Researcher: Which surface does the nanobody cover on this Spx/MgsR family RNA polymerase-binding regulatory protein? Both chains are numbered sequentially.

Target: MTTLYGIKSCDTMKKAMTWLANHNIEYTFFDYKKETISADWLTQMLAEHGLAIVMNKRGTTYRKLDDETKTLLNDEATPVSQVIALLCANSSMIKRPILTHGKRSIVGFKDSDYETFFA

Starting nanobody: EVQLVESGGGLVQPGGSLRLSCAASGRTSGIVKMGWFRQAPGQEREFVALIDIIRGSTDYSDSAKGRFTISRDNAKNTVYLQMNSLKPEDTGVYFCAAYSIFSGAIKYWGQGTQVTVSS

Backbone model:
Amino acid sequence: MTTLYGIKSCDTMKKAMTWLANHNIEYTFFDYKKETISADWLTQMLAEHGLAIVMNKRGTTYRKLDDETKTLLNDEATPVSQVIALLCANSSMIKRPILTHGKRSIVGFKDSDYETFFA
Amino acid sequence: EVQLVESGGGLVQPGGSLRLSCAASGRTSGIVKMGWFRQAPGQEREFVALIDIIRGSTDYSDSAKGRFTISRDNAKNTVYLQMNSLKPEDTGVYFCAAYSIFSGAIKYWGQGTQVTVSS
């Protein structure tokens, strides 16, 4: 089973969707804006890829956070449950796309990465 | 850095039981999952059990399911593996593993504890 997570209006998302369609790969789309992110799913993504990969610091959602919250997200002493809660409450900070296929996952989109992942 | 110390291994007869412990120390606030892998001589290291230390959900290999139980004591940063109905094929070195959101996908490993099931 293949699920693509993210936000439809992003250029990188469109490239991922086009690649999947061109390769006849069926998938379910999970919209960060419309659906509740599972804490269990996010925990798995963080365990597999790490916070630096999963959290997008380049977007407006991150930049609009107050300084205290930014400090919490960059402090290794912060309890993981608090990090997960902050990401779930601010889902636009979660990197897009994320693709899951069975027990495997990949963050971001590059043609060559997807070719290797599905090879 | 996270350090993992296993204990509780030993020699046991078939059908017997052992309880393994793994205590985590160091920068443990980022740990999201802990668990156990094992390695028999001449074999690859194989998954045994994993627990989400935040939410409590567990995962077991087919060979462990129904016989082994993984549990946690978050106050002590410790996980346990209760191994019942032990068989000679359970013999091997049991390694504790931990996943931290701050280390990316790098697992931390203990030094291992020997479990020998023999009459």

Modeller: It covers a largely helical patch, with the target's L46, A47, L51, V80 and V83 providing nonpolar surface, and acidic D40 and loop residue E76 alongside. All structures and outcomes here are computed, and none comes from a binding experiment.

Researcher: The first round changes the binder's CDR1 with S29→L. What happens?

Modeller: It ranks lower than the start. Serine hydrogen-bonds to the backbone of the target's E76, rests against A77 and pairs backbones with V80. Leucine yields no reliable pose, perhaps because it is bulkier and lacks the hydroxyl.

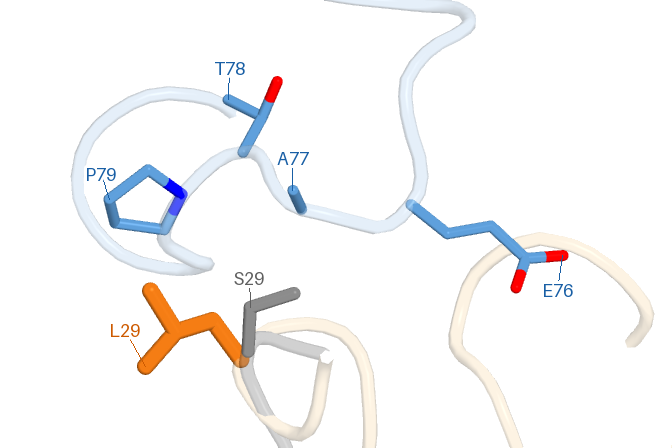
S29→L beside target E76, A77, T78 and P79, with the old side chain gray, the new one orange and target residues blue. These views use one predicted model apiece and draw its polar contacts as dashes; the discussion ignores those that don't recur across predictions.

Researcher: What about G30→S + R55→L, in CDR1 and CDR2?

Modeller: The calculation favors the pair, which becomes the baseline. Where glycine only grazed the target, S30 hydrogen-bonds to the E76 backbone. L55 gives up arginine's salt bridge with target D40 but lies against D40, T43 and Q44. Either substitution could be responsible.

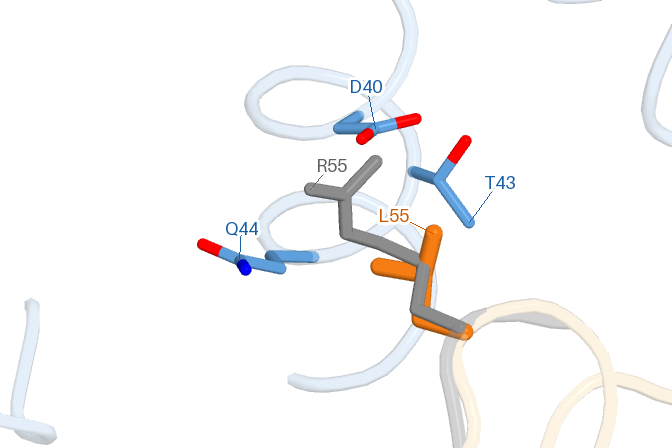
R55→L near target D40, T43 and Q44, with the old binder laid onto the new pose.

Researcher: And I101→L, in CDR3?

Modeller: It ranks far lower. Isoleucine nestles against the target's L46, V80 and V83 while pairing backbones with L51; leucine leaves the pose uncertain. They are equally large and similarly hydrophobic, so branching next to the backbone probably matters.

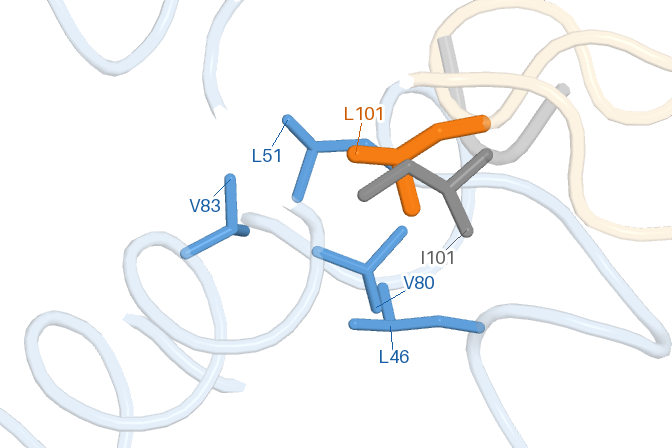
I101→L among target L46, L51, V80 and V83.

Researcher: How does I54→N + Y99→F + F102→K fare?

Modeller: It is strongly disfavored, with no dependable pose. In the baseline, I54 touches target T43 and V80, Y99 meets A47 and hydrogen-bonds to the G50 backbone, and F102 covers L51 and N74 through E76. Nonpolar packing and a hydroxyl are removed together, so the cause is unclear.

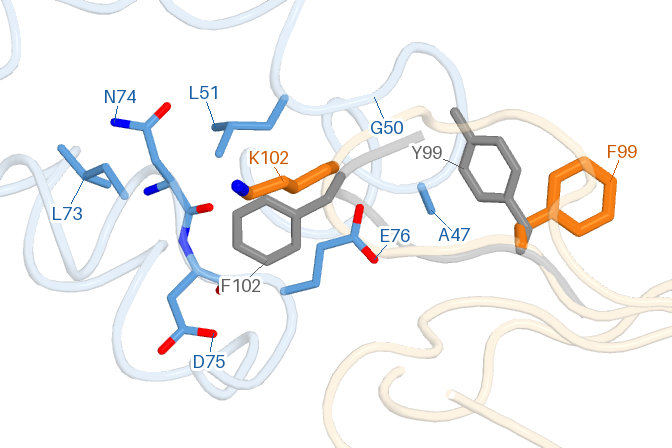
F102→K and Y99→F laid onto the earlier pose, near target A47, G50, L51 and L73 through E76.

Researcher: What does F102→K do alone?

Modeller: The predicted effect is negative, though less so than for the triple substitution, and the pose is again unresolved. Lysine might seem suited to the target's acidic D75 and E76, but it presumably cannot replace the ring's broad contact with them and L51.

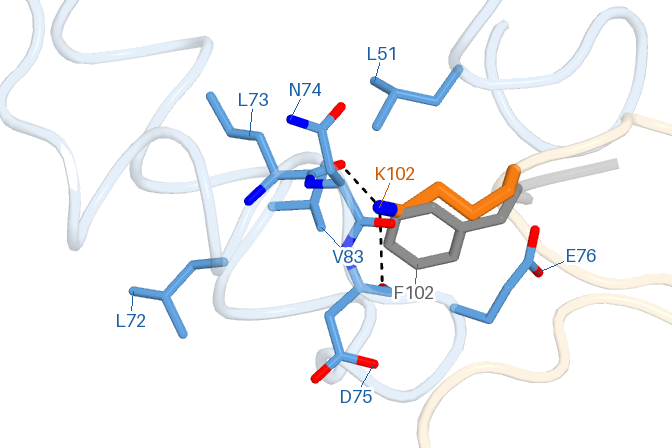
F102→K beside target L51, L72 through E76, and V83.

Researcher: Back in CDR1, what about S30→R?

Modeller: This is predicted to weaken binding greatly. Serine bonds to the target's E76 backbone, whereas arginine gives no trustworthy pose. Limited room may outweigh any attraction to the nearby acids.

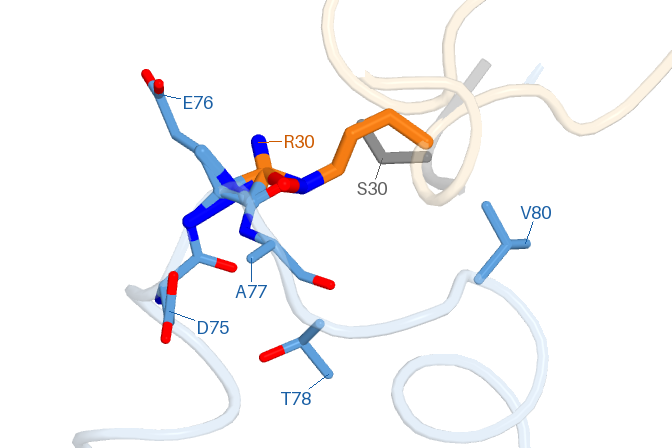
S30→R near target D75 through T78, and V80.

Researcher: And I31→F + I54→F?

Modeller: The ranking is about the same, so the baseline stays. Residue 31 still only brushes target V80, and F54 meets T43 and V80 as isoleucine did. The binder's Y108 gains a hydrogen bond to E76, while L55 loses touch with T43. The rings seem tolerated without adding much.

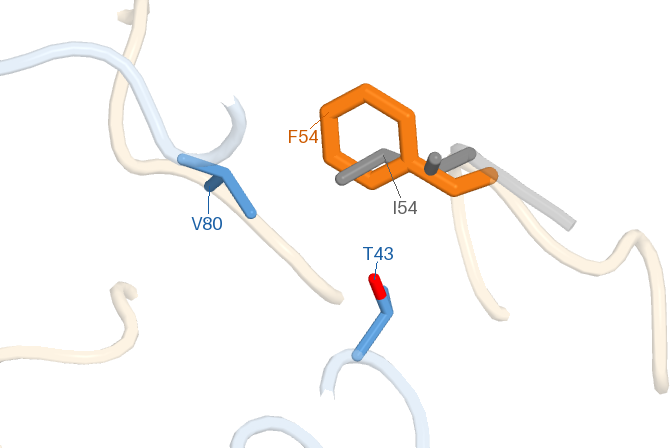
I54→F beside target T43 and V80.

Researcher: What comes of Y99→I + F102→L + Y108→K, all in CDR3?

Modeller: It ranks much lower and has no clear pose. Y108 had little contact, but the rings at 99 and 102 lay against the target's A47 and L51, respectively. Losing them is a plausible cause, though the effects cannot be separated.

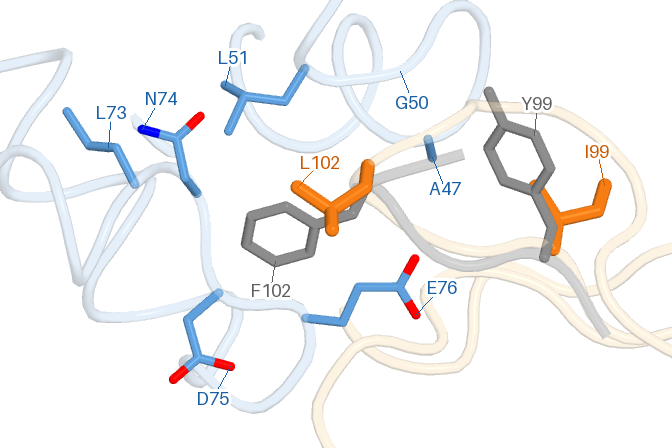
F102→L and Y99→I near target A47, G50, L51 and L73 through E76.

Researcher: How about L55→Y?

Modeller: The calculation disfavors it. Leucine lies along the target helix at D40, T43 and Q44, while tyrosine cannot be placed reliably. Its rigid ring may fit that surface less well.

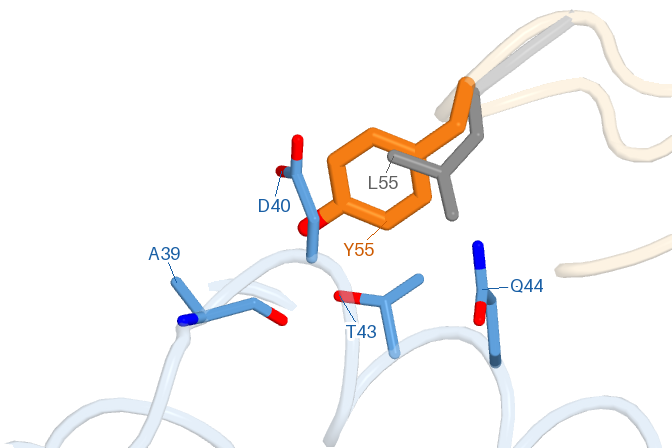
L55→Y laid onto the earlier pose, near target A39, D40, T43 and Q44.

Researcher: What does V32→I do in CDR1?

Modeller: It is predicted to strengthen binding and is carried forward. The baseline's valine contacts only target A47; isoleucine also reaches T43, L46 and V80. The extra carbon apparently fills space between the helices.

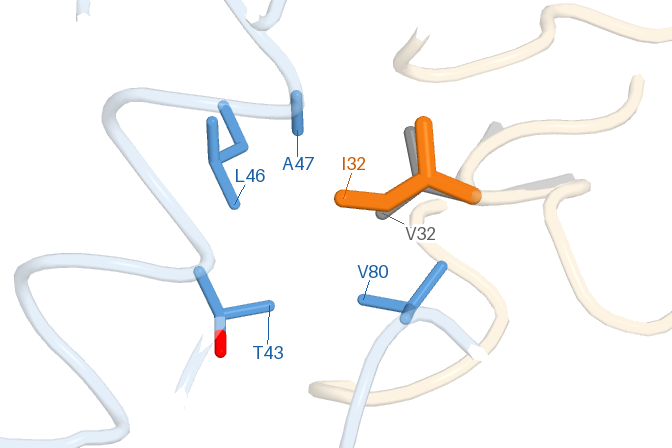
V32→I against target T43, L46, A47 and V80.

Researcher: And S30→Y?

Modeller: The predicted effect is strongly negative. Serine's bond to the target's E76 backbone gives way to an uncertain pose. Tyrosine also has a hydroxyl, but on a much longer side chain, so crowding again seems likely.

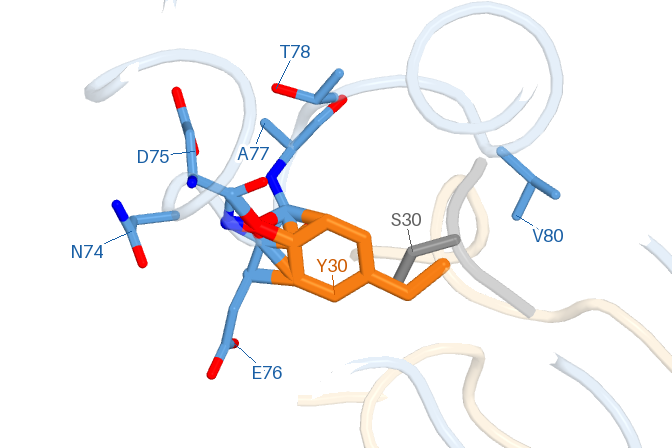
S30→Y near target N74 through T78, and V80.

Researcher: What about I31→L + L55→N + I101→E?

Modeller: It ranks far below the baseline, without a credible pose. I31 hardly meets the target, but L55 covers D40, T43 and Q44, and I101 sits against V80 and V83. A charge beside those valines is probably costly, although this combination does not isolate it.

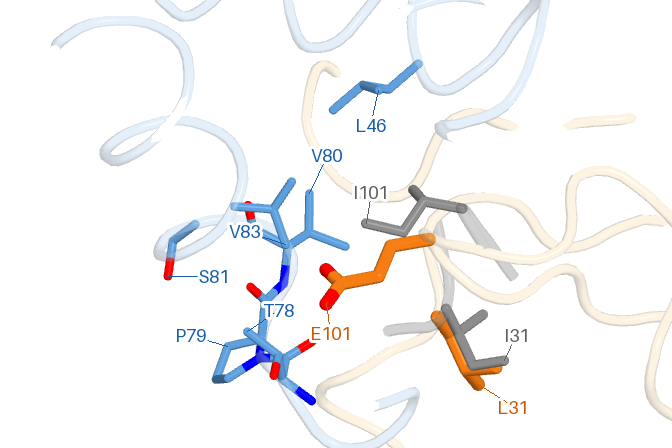
I101→E and I31→L laid onto the earlier pose, near target L46, T78 through S81, and V83.

Researcher: How does D52→L in CDR2 fare?

Modeller: It ranks higher and becomes the baseline. Aspartate only skimmed target T43 and A47, while leucine settles against Q44 and A47, a surface that plausibly prefers a nonpolar partner. Elsewhere, the binder's S100 gains a hydrogen bond to E76 and F102 a backbone bond to L51, while S29 and S30 lose hydrogen bonds to the target loop.

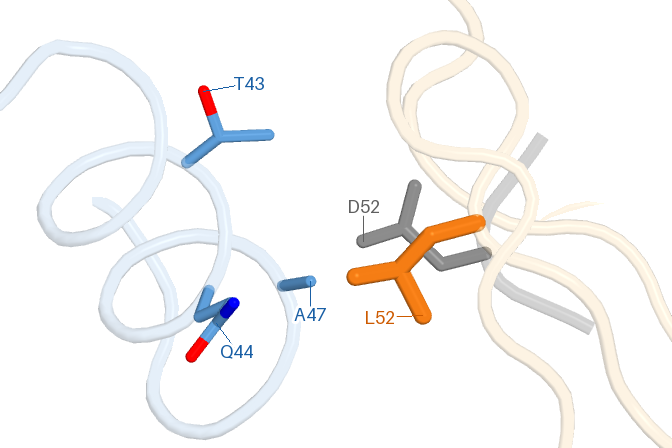
D52→L beside target T43, Q44 and A47.

Researcher: And I54→T + Y99→A + I101→V?

Modeller: The predicted effect is positive, and all three are kept. V101 preserves isoleucine's contacts with target L46, V80 and V83 and the backbone bond to L51. Y99 has no stable contact by now, nor does alanine. T54 lets go of V80 and just grazes T43, while F102 gains contact with N74. These contacts do not clearly explain the gain.

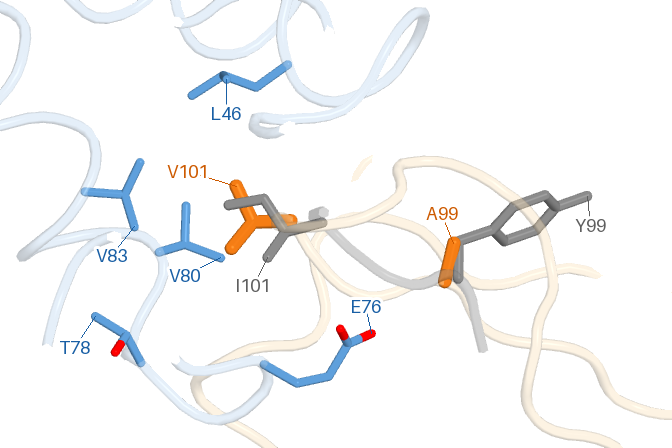
I101→V and Y99→A near target L46, E76, T78, V80 and V83.

Researcher: What happens with S30→I + V101→M + F102→L?

Modeller: It is heavily disfavored. I30 touches target A77 as serine did, but M101 loses L46, and L102 loses packing against L51, A52 and N74. The backbone bonds from 101 and 102 survive, suggesting that they are insufficient without well-fitting side chains.

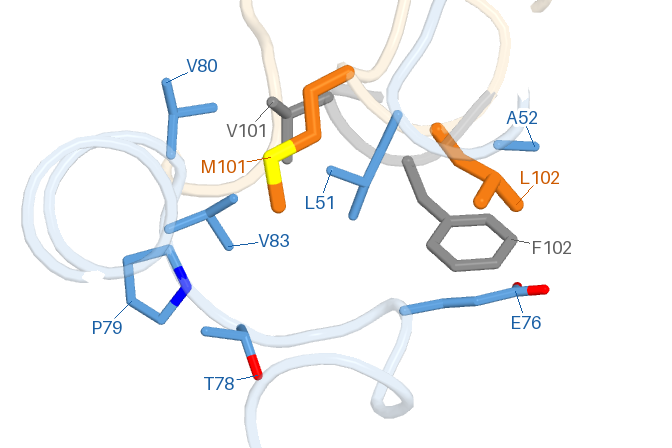
V101→M and F102→L near target L51, A52, E76, T78, P79, V80 and V83.

Researcher: How about K33→Y + S103→N?

Modeller: The pair is predicted to weaken binding. K33 hydrogen-bonds to the target's A47 backbone, whereas tyrosine merely rests against that residue. Position 103 makes only glancing contact either way, so the lost bond is the likelier cause.

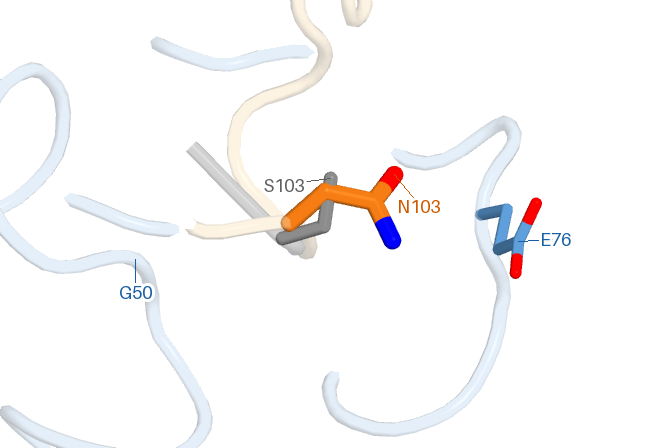
S103→N near target G50 and E76.

Researcher: And S100→K + S103→R + A105→E?

Modeller: The calculation favors it, making it the baseline. R103 forms a salt bridge with target E76, which S103 scarcely reached. K100 gives up serine's hydrogen bond to E76, the binder's K107 loses its own bridge there, and T54 gains contact with V80. Position 105 has no steady contact before or after. Arginine may be the better partner for this acid, but its share is not isolated.

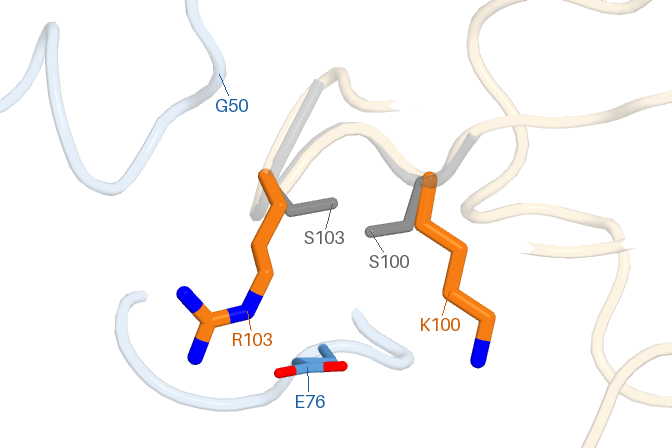
S103→R and S100→K near target G50 and E76.

Researcher: Which design is best overall?

Modeller: That one, which ranks far above the start and has a confidently predicted interface. It carries G30→S + V32→I + D52→L + I54→T + R55→L + Y99→A + S100→K + I101→V + S103→R + A105→E.

Final nanobody: EVQLVESGGGLVQPGGSLRLSCAASGRTSSIIKMGWFRQAPGQEREFVALILITLGSTDYSDSAKGRFTISRDNAKNTVYLQMNSLKPEDTGVYFCAAAKVFRGEIKYWGQGTQVTVSS

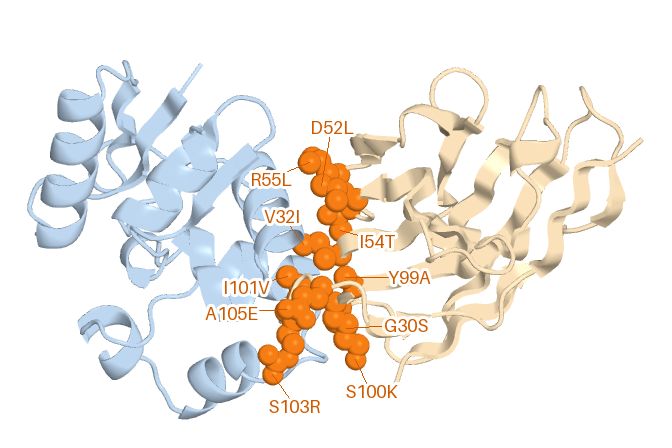
The final complex, with the target pale blue, the binder pale orange and side chains that differ from the start as orange spheres.

Researcher: What does this target want from a binder?

Modeller: The predictions favor closely fitted nonpolar side chains: isoleucine at binder position 32 and valine or isoleucine at 101 against target L46 and V80, and leucines at 52 and 55 along the helix from D40 to A47. Phenylalanine at 102 covers L51 and N74, while the backbones of 101 and 102 bond to the target around L51.

Around that core, they favor serines at 29 and 30 beside the target loop, lysine at 33 for the A47 backbone, and probably arginine at 103 for E76. Position 54 appears more forgiving. They disfavor bulk at 29 or 30, tyrosine at 55, leucine at 101 and lysine at 102, and every combination placing glutamate or methionine at 101 or leucine at 102 also ranks far lower.